Antibody Fv designs against the LktB peptidase C39 domain

The starting design is an antibody Fv modelled on the peptidase C39 domain of LktB, the leukotoxin translocation ATP-binding protein of Mannheimia haemolytica. Nothing here is measured experimentally; all structures and binding effects are computational predictions.

Target: MEANHQRNDLGLVALTMLAQYHNISLNPEEIKHKFDLDGKGLSLTSWLLAAKSLALKAKHIKKEISRLHLVNLPALVWQDNGKHFLLVKVDTDNNRYLTYNLEQDAPQILSQDEFEACYQGQLILV

Starting design: VH: QVQLVQSGAEVKKPGASVKVSCKASGYTFLGHFMNWVRQAPGQGLEWMGEIFPLFGIIYYDEKFQGRVTMTRDTSISTAYMELSRLRSDDTAVYYCARGTSHSGEGLEYWGQGTTVTVSS VL: DIQMTQSPSFLSASVGDRVTITCRASQSIYLGLAWYQQKPEKAPKRLIYKTSTLQSGVPSRFSGSGSGTEFTLTISSLQPEDFATYYCQQDGLTTYTFGQGTKLEIK

Modelled complex:
């Protein structure tokens, strides 16, 4: 319990930032209480329900790397291991990706190899 | 409709600073890069840098690194560009322009421009 | 940094002429190029993006093409309102580079 308390739920962090992006205030502890049913962070389903409860129109999609130039950004890159990040800009000429690391609270530029190594094909659009 | 409205003309002396504002409306301010481009009299366009308002991600052109500061106030959807230690060759029209999240799309929406005159 | 060189720097032409403006990049690019028209005392207006995609509302007499290091803007039949300065621009992930411009004047 104590070790889990010290870990950030990056899904909740992302939801908080995207809510602010849409001028919606939320109480992170209230969202966690209502939607983090097993205490292991928001599942994909619970994340989408939490977003809906805030009147955020969120859509989970699957997109191959080759089609990311068609996606409206910024988008939440959903990771099965909970290491979610934001995709901010795509440079198709040089196969580089401007991301925002939610854990480090900092931008990162990923090469094609680096992005392919972590990207699992799942996005949430808000 | 997207609008970018800039602050008015400025006259400055060498060594001073100038801060130009760009108020955005008609789109989600936090989710789009804002760019700054200048144009000296009779000269071409010169990119200065960009900011992504949601996270404050900033990239400056090398020429201006150390003299330019780009900020924003998210509560009023306004971007700022401040240029310090002004010289006479900083006399130019300064534009804000909205970028995109995909390379190659360029700058679709531009402010009206702000004339900055630097003279002794 | 990518350098963008436009040619010609200055062009004199008559209404009805076919006009071609060339932009050369110091490094290979593919989709990362846009074209702008600027009239005196006005902000630039985007004409073409992603090398060849025409901006909505821009007349079909404008077209863009190219790949690698050489790109062109073509006006197929010049009109009186087309007399302006034209810029190419490369945009990448974190930097943008304009060509020096091509001034198009009436002959």
């Amino acid at each position: 319990m104590e070790a889990n308390h010290q870990r950030n739920d990056l899904g909740l962090v992302a939801l908080t930032m995207l809510a602010q992006y849409h001028n919606i205030s939320l109480n992170p502890e209230e969202i966690k209480h209502k939607f983090d049913l097993d205490g292991k962070g928001l599942s994909l389903t619970s994340w989408l329900l939490a977003a809906k409860s805030l009147a955020l129109k969120a859509k989970h999609i699957k997109k191959e790397i080759s089609r990311l130039h068609l996606v409206n950004l910024p988008a939440l890159v959903w990771q099965d291991n909970g290491k979610h990040f934001l995709l901010v800009k795509v440079d198709t000429d040089n196969n580089r990706y401007l991301t925002y690391n939610l854990e480090q609270d900092a931008p990162q530029i990923l090469s094609q190899d680096e992005f392919e190594a972590c990207y699992q094909g799942q996005l949430i659009l808000v | 409709q997207v609008q970018l409205v800039q602050s008015g003309a400025e006259v400055k002396k060498p060594g001073a600073s100038v801060k130009v504002s760009c108020k955005a409306s008609g789109y989600t301010f936090l989710g789009h890069f804002m760019n700054w481009v200048r144009q000296a009299p009779g000269q071409g366009l010169e990119w200065m840098g960009e900011i992504f308002p949601l996270f404050g991600i900033i990239y400056y052109d090398e020429k201006f690194q150390g003299r330019v500061t780009m900020t924003r106030d998210t509560s009023i959807s306004t971007a700022y560009m401040e240029l310090s230690r002004l010289r006479s060759d900083d006399t130019a029209v300064y534009y804000c322009a909205r970028g995109t999240s995909h390379s190659g799309e360029g700058l679709e929406y531009w402010g009206q421009g702000t004339t900055v005159t630097v003279s002794s | 940094d990518i350098q963008m060189t436009q040619s010609p720097s200055f062009l004199s032409a008559s209404v009805g002429d076919r006009v071609t403006i060339t932009c050369r990049a110091s490094q290979s690019i593919y989709l990362g190029l846009a074209w702008y028209q600027q009239k005196p005392e006005k902000a630039p207006k985007r004409l073409i993006y992603k090398t060849s995609t025409l901006q909505s509302g821009v007349p079909s007499r404008f077209s863009g093409s190219g790949s690698g290091t050489e790109f062109t803007l073509t006006i197929s039949s010049l009109q009186p309102e087309d007399f302006a300065t034209y810029y190419c621009q490369q945009d990448g992930l974190t930097t943008y580079t304009f060509g020096q411009g091509t001034k198009l004047e009436i002959k």

Binder residues carry H: (heavy chain) or L: (light chain), and target residues have no prefix. Numbering is sequential along each chain and follows no antibody scheme.

The Fv lies across the target's strands and nearby helices. H:T28, H:L30 and H:L54 gather at helical Y21, while H:F33, H:F52, H:F55, H:I57 and H:Y59 cover a largely hydrophobic face that includes L86, V88, L98 and Y100. In CDR-H3, H:S101 and H:S103 form backbone hydrogen bonds with V90, and H:H102 rests against H69 and L73. CDR-L1 meets D93, and L:L93 of CDR-L3 sits among K89, D91, R96, L98 and I109. This is the initial working design, the baseline that stands until a mutant betters it.

1. In the H:S101Q mutant, predicted recognition of the target is intact. Glutamine keeps the L73 contact and the backbone pairing with V90, but hydrogen-bonds to the backbone of L73 instead of V88. The exchange appears to be even, and serine stays.

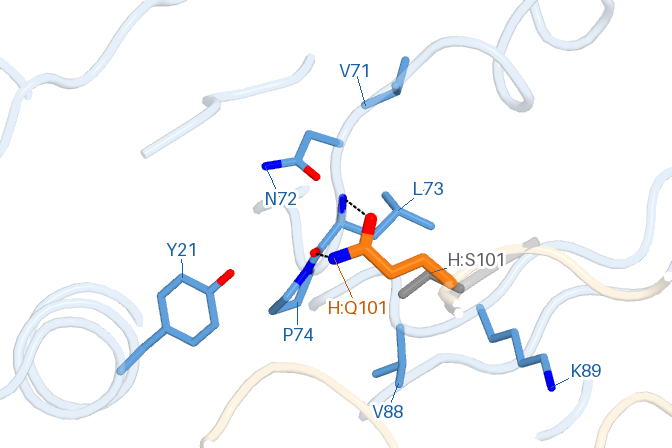
H:S101Q near L73 and V88, with the old side chain gray, the new one orange and target residues blue. In every panel, a dashed line is a polar contact in that particular model; some don't hold up in repeat predictions, and the text doesn't count them.

2. The H:T28I mutant looks like a step backward in the model. Isoleucine touches Y21 as threonine does, but has no hydroxyl. Across the interface, light-chain hydrogen bonds to D91 and D93 disappear. The local contacts do not explain the setback, and the change is dropped.

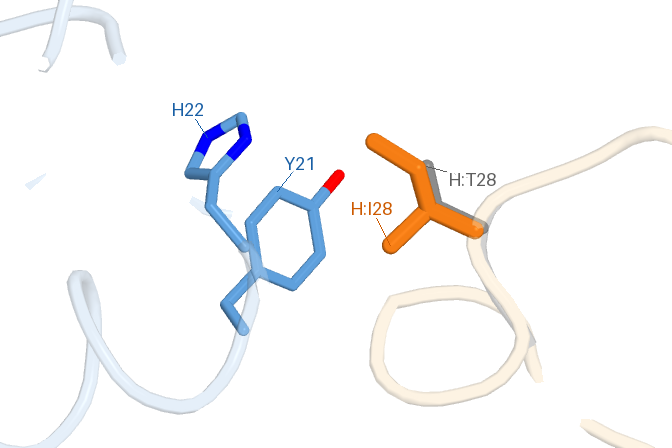
H:T28I beside target Y21 and H22.

3. The H:H102R mutant, set against the working design, is a weaker predicted binder. Arginine retains the H69 contact and the hydrogen bond to the V71 backbone, adds one to the H69 backbone, and leaves L73. A compact, mostly neutral ring may suit this site better than a long cation.

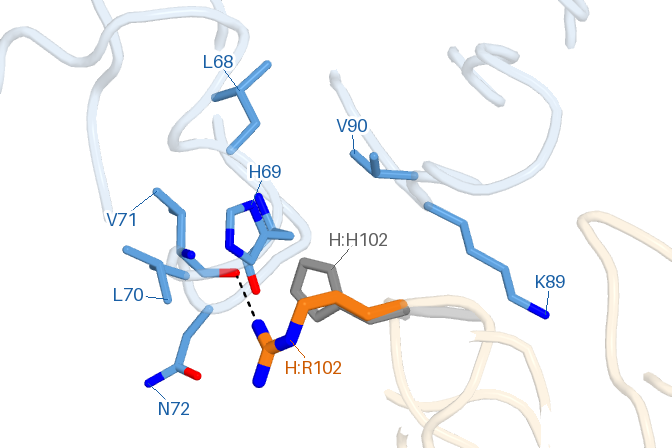
H:H102R with target H69, V71 and V90.

4. One would expect the L:L93E mutant to bind far more weakly than the working design. Glutamate makes a salt bridge with R96, but loses leucine's contacts with K89, V90, Y97 and L98 and puts a negative charge next to D91. Lost hydrophobic packing and repulsion probably outweigh the new ion pair.

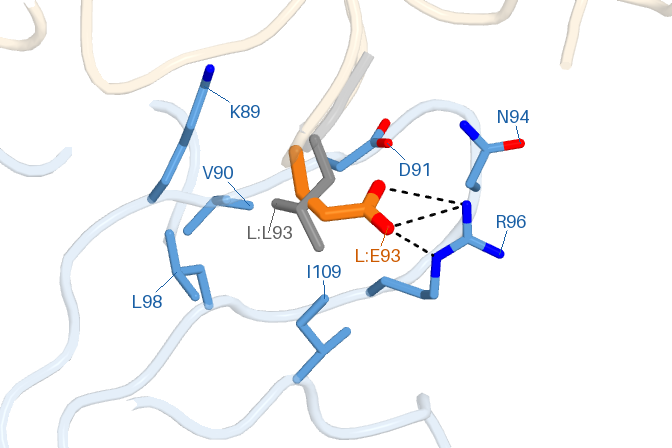
L:L93E among D91, R96, L98 and I109.

5. In the L:L31R mutant, computed recognition is about the same. The backbone hydrogen bond to D93 survives, and arginine now lies against that residue, though without a salt bridge. Hydrogen bonds from L:Y30 to D93 and L:G92 to K89 lapse. Simply placing an opposite charge nearby seems insufficient.

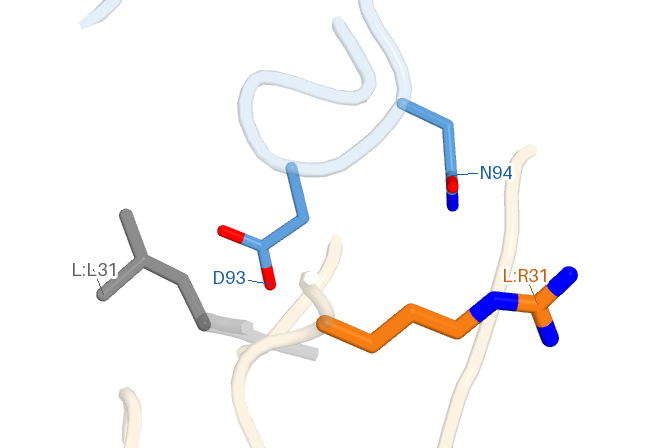
L:L31R near D93 and N94, with the old binder laid onto the new pose.

6. Honestly, the L:I29V mutant looks like a wash in the prediction. Both residues only graze D93, so trimming a carbon here probably alters little that the target meets.

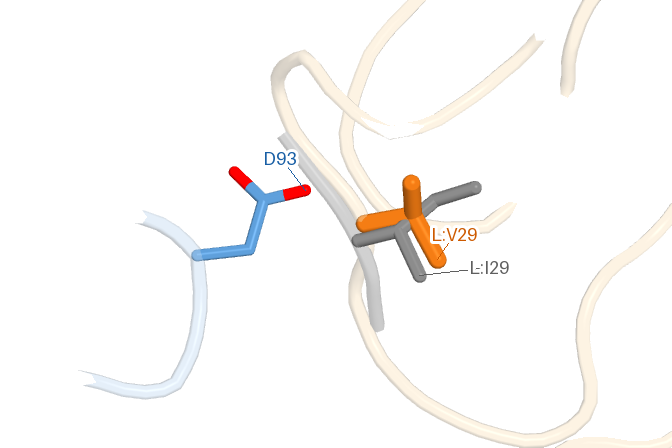
L:I29V with target D93.

7. The L:L93W mutant, set against the working design, is predicted to be a far weaker binder. Tryptophan reaches most of leucine's partners but loses V90 and the backbone hydrogen bond to D91. Some heavy-chain contacts with Y21, P74 and V88 also go, suggesting that the bulky ring disturbs the seating of the Fv.

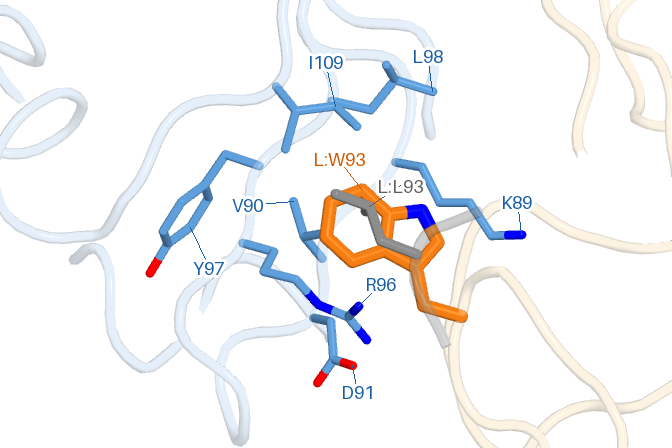
L:L93W among K89, D91, R96 and L98.

8. One would expect the L:L93I mutant to bind about as tightly as the working design. Isoleucine also gives up V90, but preserves the remaining packing and the backbone hydrogen bonds to K89 and D91. Taken with glutamate and tryptophan, this points to a site for a medium-sized aliphatic side chain. Leucine is retained.

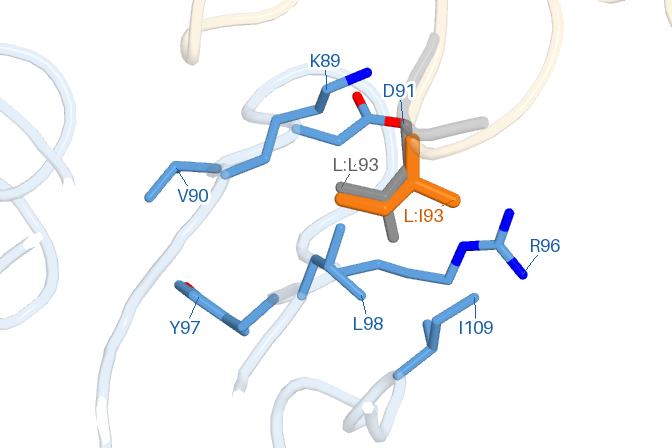
L:L93I among K89, D91, L98 and I109.

9. In the H:S101W mutant, modelled recognition holds steady. Tryptophan adds contact with N72, shifts a hydrogen bond from the V88 backbone to that of L73, and stays paired with V90. There seems to be room for bulk, although losses elsewhere, including H:H102 against L73, may cancel any benefit.

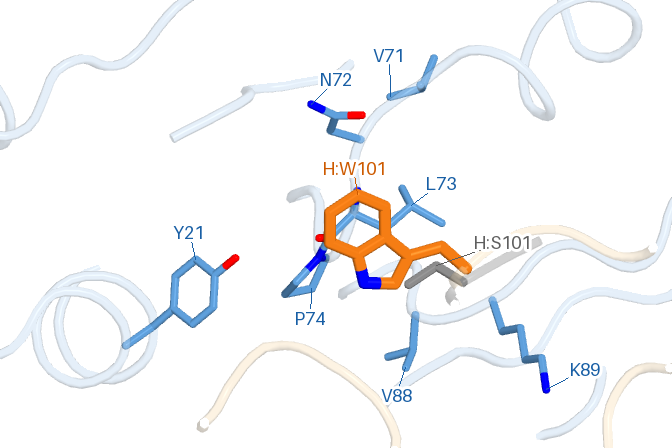
H:S101W beside N72, L73 and V88.

10. The L:Y96D mutant looks like a draw in the model. Tyrosine only brushes K89, and aspartate finds no lasting partner on the target. The salt bridge one might expect with the lysine does not form, and tyrosine stays.

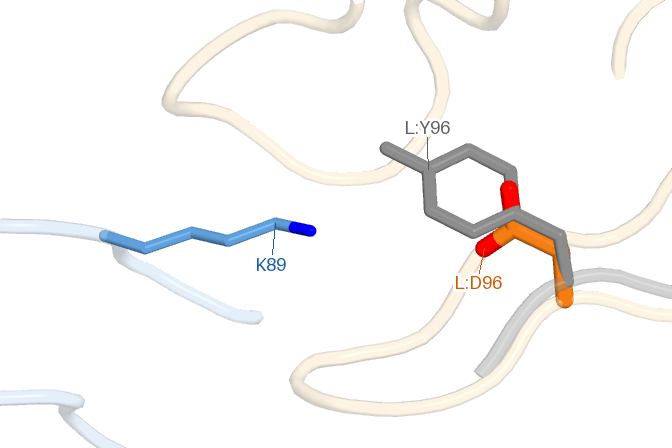
L:Y96D with target K89.

11. The H:L54Y mutant, set against the working design, is an equivalent predicted binder. Tyrosine keeps Y21 and extends to M17, touching it and hydrogen-bonding to its backbone. The cost of taking the hydroxyl out of water may offset these additions, and the change is not kept.

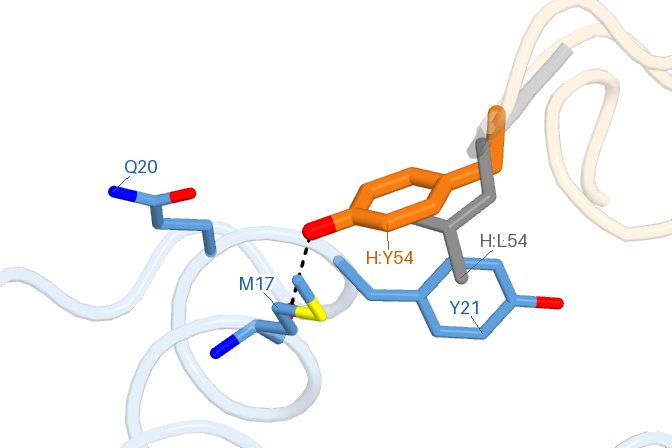
H:L54Y beside M17, Q20 and Y21.

12. One would expect the L:G92Y mutant to hold the target about as well as the working design does. Glycine's backbone hydrogen bond to K89 gives way to tyrosine packing against N94 and R96. This reads as one interaction traded for another of similar worth.

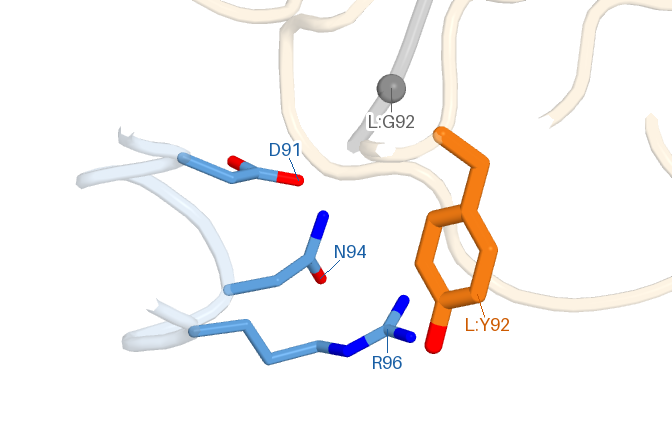
L:G92Y near D91, N94 and R96.

13. In the H:H102K mutant, predicted recognition is poorer. Histidine's packing with H69 and L73 and its hydrogen bond to V71 are lost, and lysine merely skims the area. As with arginine, a flexible, positively charged chain seems a poor substitute for the ring.

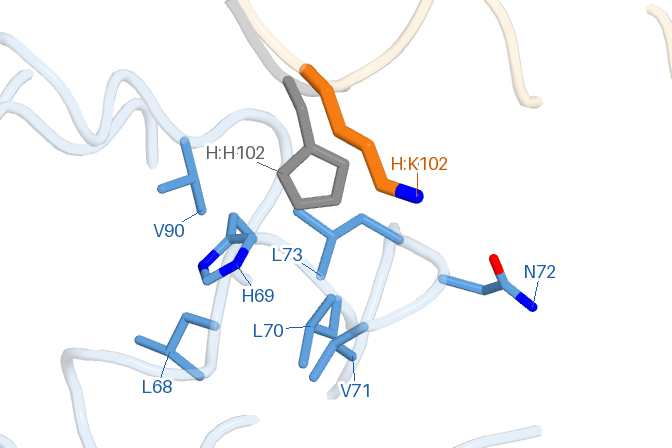
H:H102K with target H69, V71 and L73.

14. The H:S101D mutant looks like a setback in the prediction. Aspartate keeps L73 and V90 and moves its hydrogen bond from the V88 backbone to that of L73. Glutamine and tryptophan make that switch without penalty, so charge beside a hydrophobic surface is the likelier problem. Neighbouring H:H102 also loses its hydrogen bond to V71.

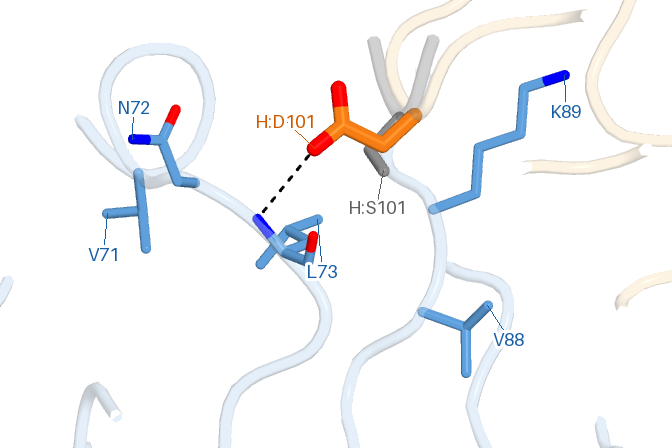
H:S101D near V71, L73 and V88.

15. The H:L54F mutant, set against the working design, is a slightly stronger predicted binder. Where leucine meets only Y21, phenylalanine spans M17, Q20 and Y21, and H:F55 gains contact with V88. The ring plausibly offers tyrosine's reach without a hydroxyl to accommodate. H:L54F enters the working design.

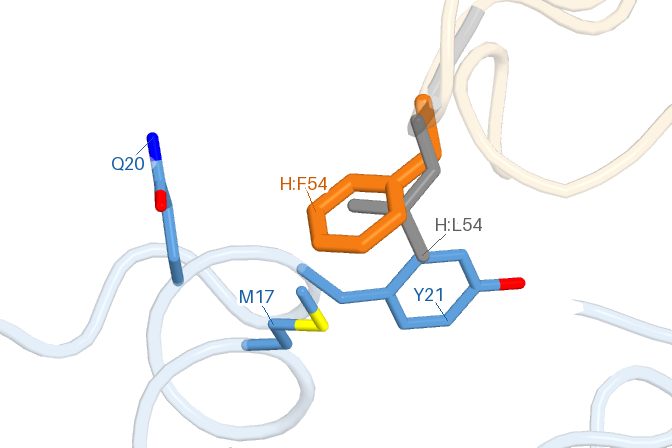
H:L54F beside M17, Q20 and Y21.

16. One would expect the H:F55L mutant to bind more tightly than the working design, which now carries H:F54. Leucine keeps L86 and Y100 but releases V88, which H:I57 picks up, while H:F54 gains L18 and P74. The smaller side chain may let its neighbours settle more closely. This change is also carried forward.

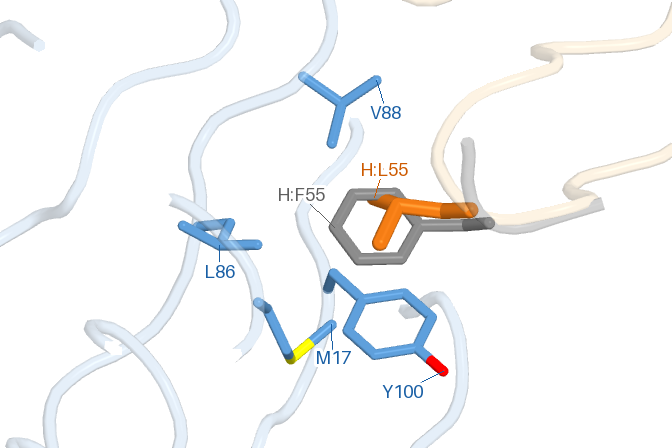
H:F55L among M17, L86, V88 and Y100.

17. In the H:S101N mutant, predicted recognition is slightly better than in the working design. Asparagine reproduces serine's contacts with L73, V88 and V90, and H:T28 regains its contact with Y21. It is the only replacement tried here that keeps the V88 hydrogen bond, though also the only one tested with the altered CDR-H2. The unchanged local contacts leave the small gain unexplained. The change is kept.

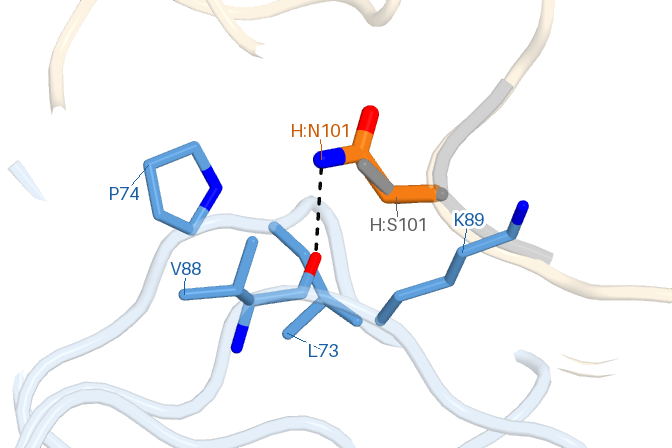
H:S101N near L73, P74, V88 and K89.

The best design combines H:L54F, H:F55L and H:S101N. It is predicted to bind far better than the start, and its interface is modelled with confidence. K89 now forms a salt bridge with H:E50 and a hydrogen bond with L:Y96, although neither binder residue has changed.

Final design: VH: QVQLVQSGAEVKKPGASVKVSCKASGYTFLGHFMNWVRQAPGQGLEWMGEIFPFLGIIYYDEKFQGRVTMTRDTSISTAYMELSRLRSDDTAVYYCARGTNHSGEGLEYWGQGTTVTVSS VL: DIQMTQSPSFLSASVGDRVTITCRASQSIYLGLAWYQQKPEKAPKRLIYKTSTLQSGVPSRFSGSGSGTEFTLTISSLQPEDFATYYCQQDGLTTYTFGQGTKLEIK

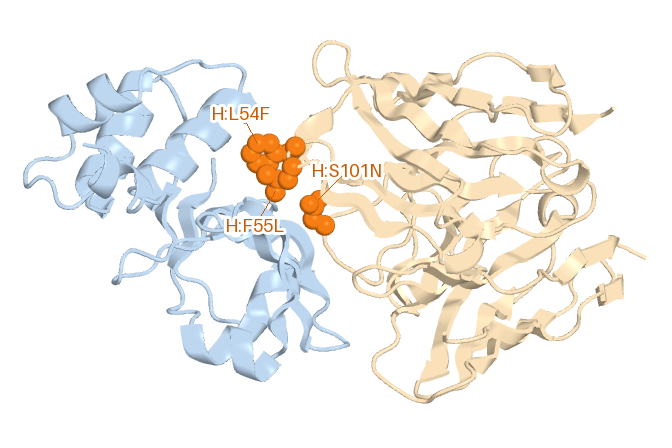
The whole final complex, with the target pale blue, the binder pale orange and side chains that differ from the start as orange spheres.

The predictions favor a binder that covers the target's hydrophobic face with well-sized side chains. In CDR-H2, that means phenylalanine at H:54 against M17, L18 and Y21, with the smaller leucine at H:55 against L86 and Y100. H:F33, H:F52, H:I57 and H:Y59 complete the cover, though no alternatives are tested there. L:93 is the most sensitive position tried and calls for leucine or isoleucine. In CDR-H3, the models retain backbone pairing with V90 and favor histidine at H:102 and a small, neutral hydrogen-bonding residue such as asparagine at H:101.

The predictions argue against glutamate or tryptophan at L:93, aspartate at H:101, long cations at H:102, and isoleucine in place of threonine at H:28. A new salt bridge or hydrogen bond does not by itself signal a predicted gain, especially when it comes at the expense of packing.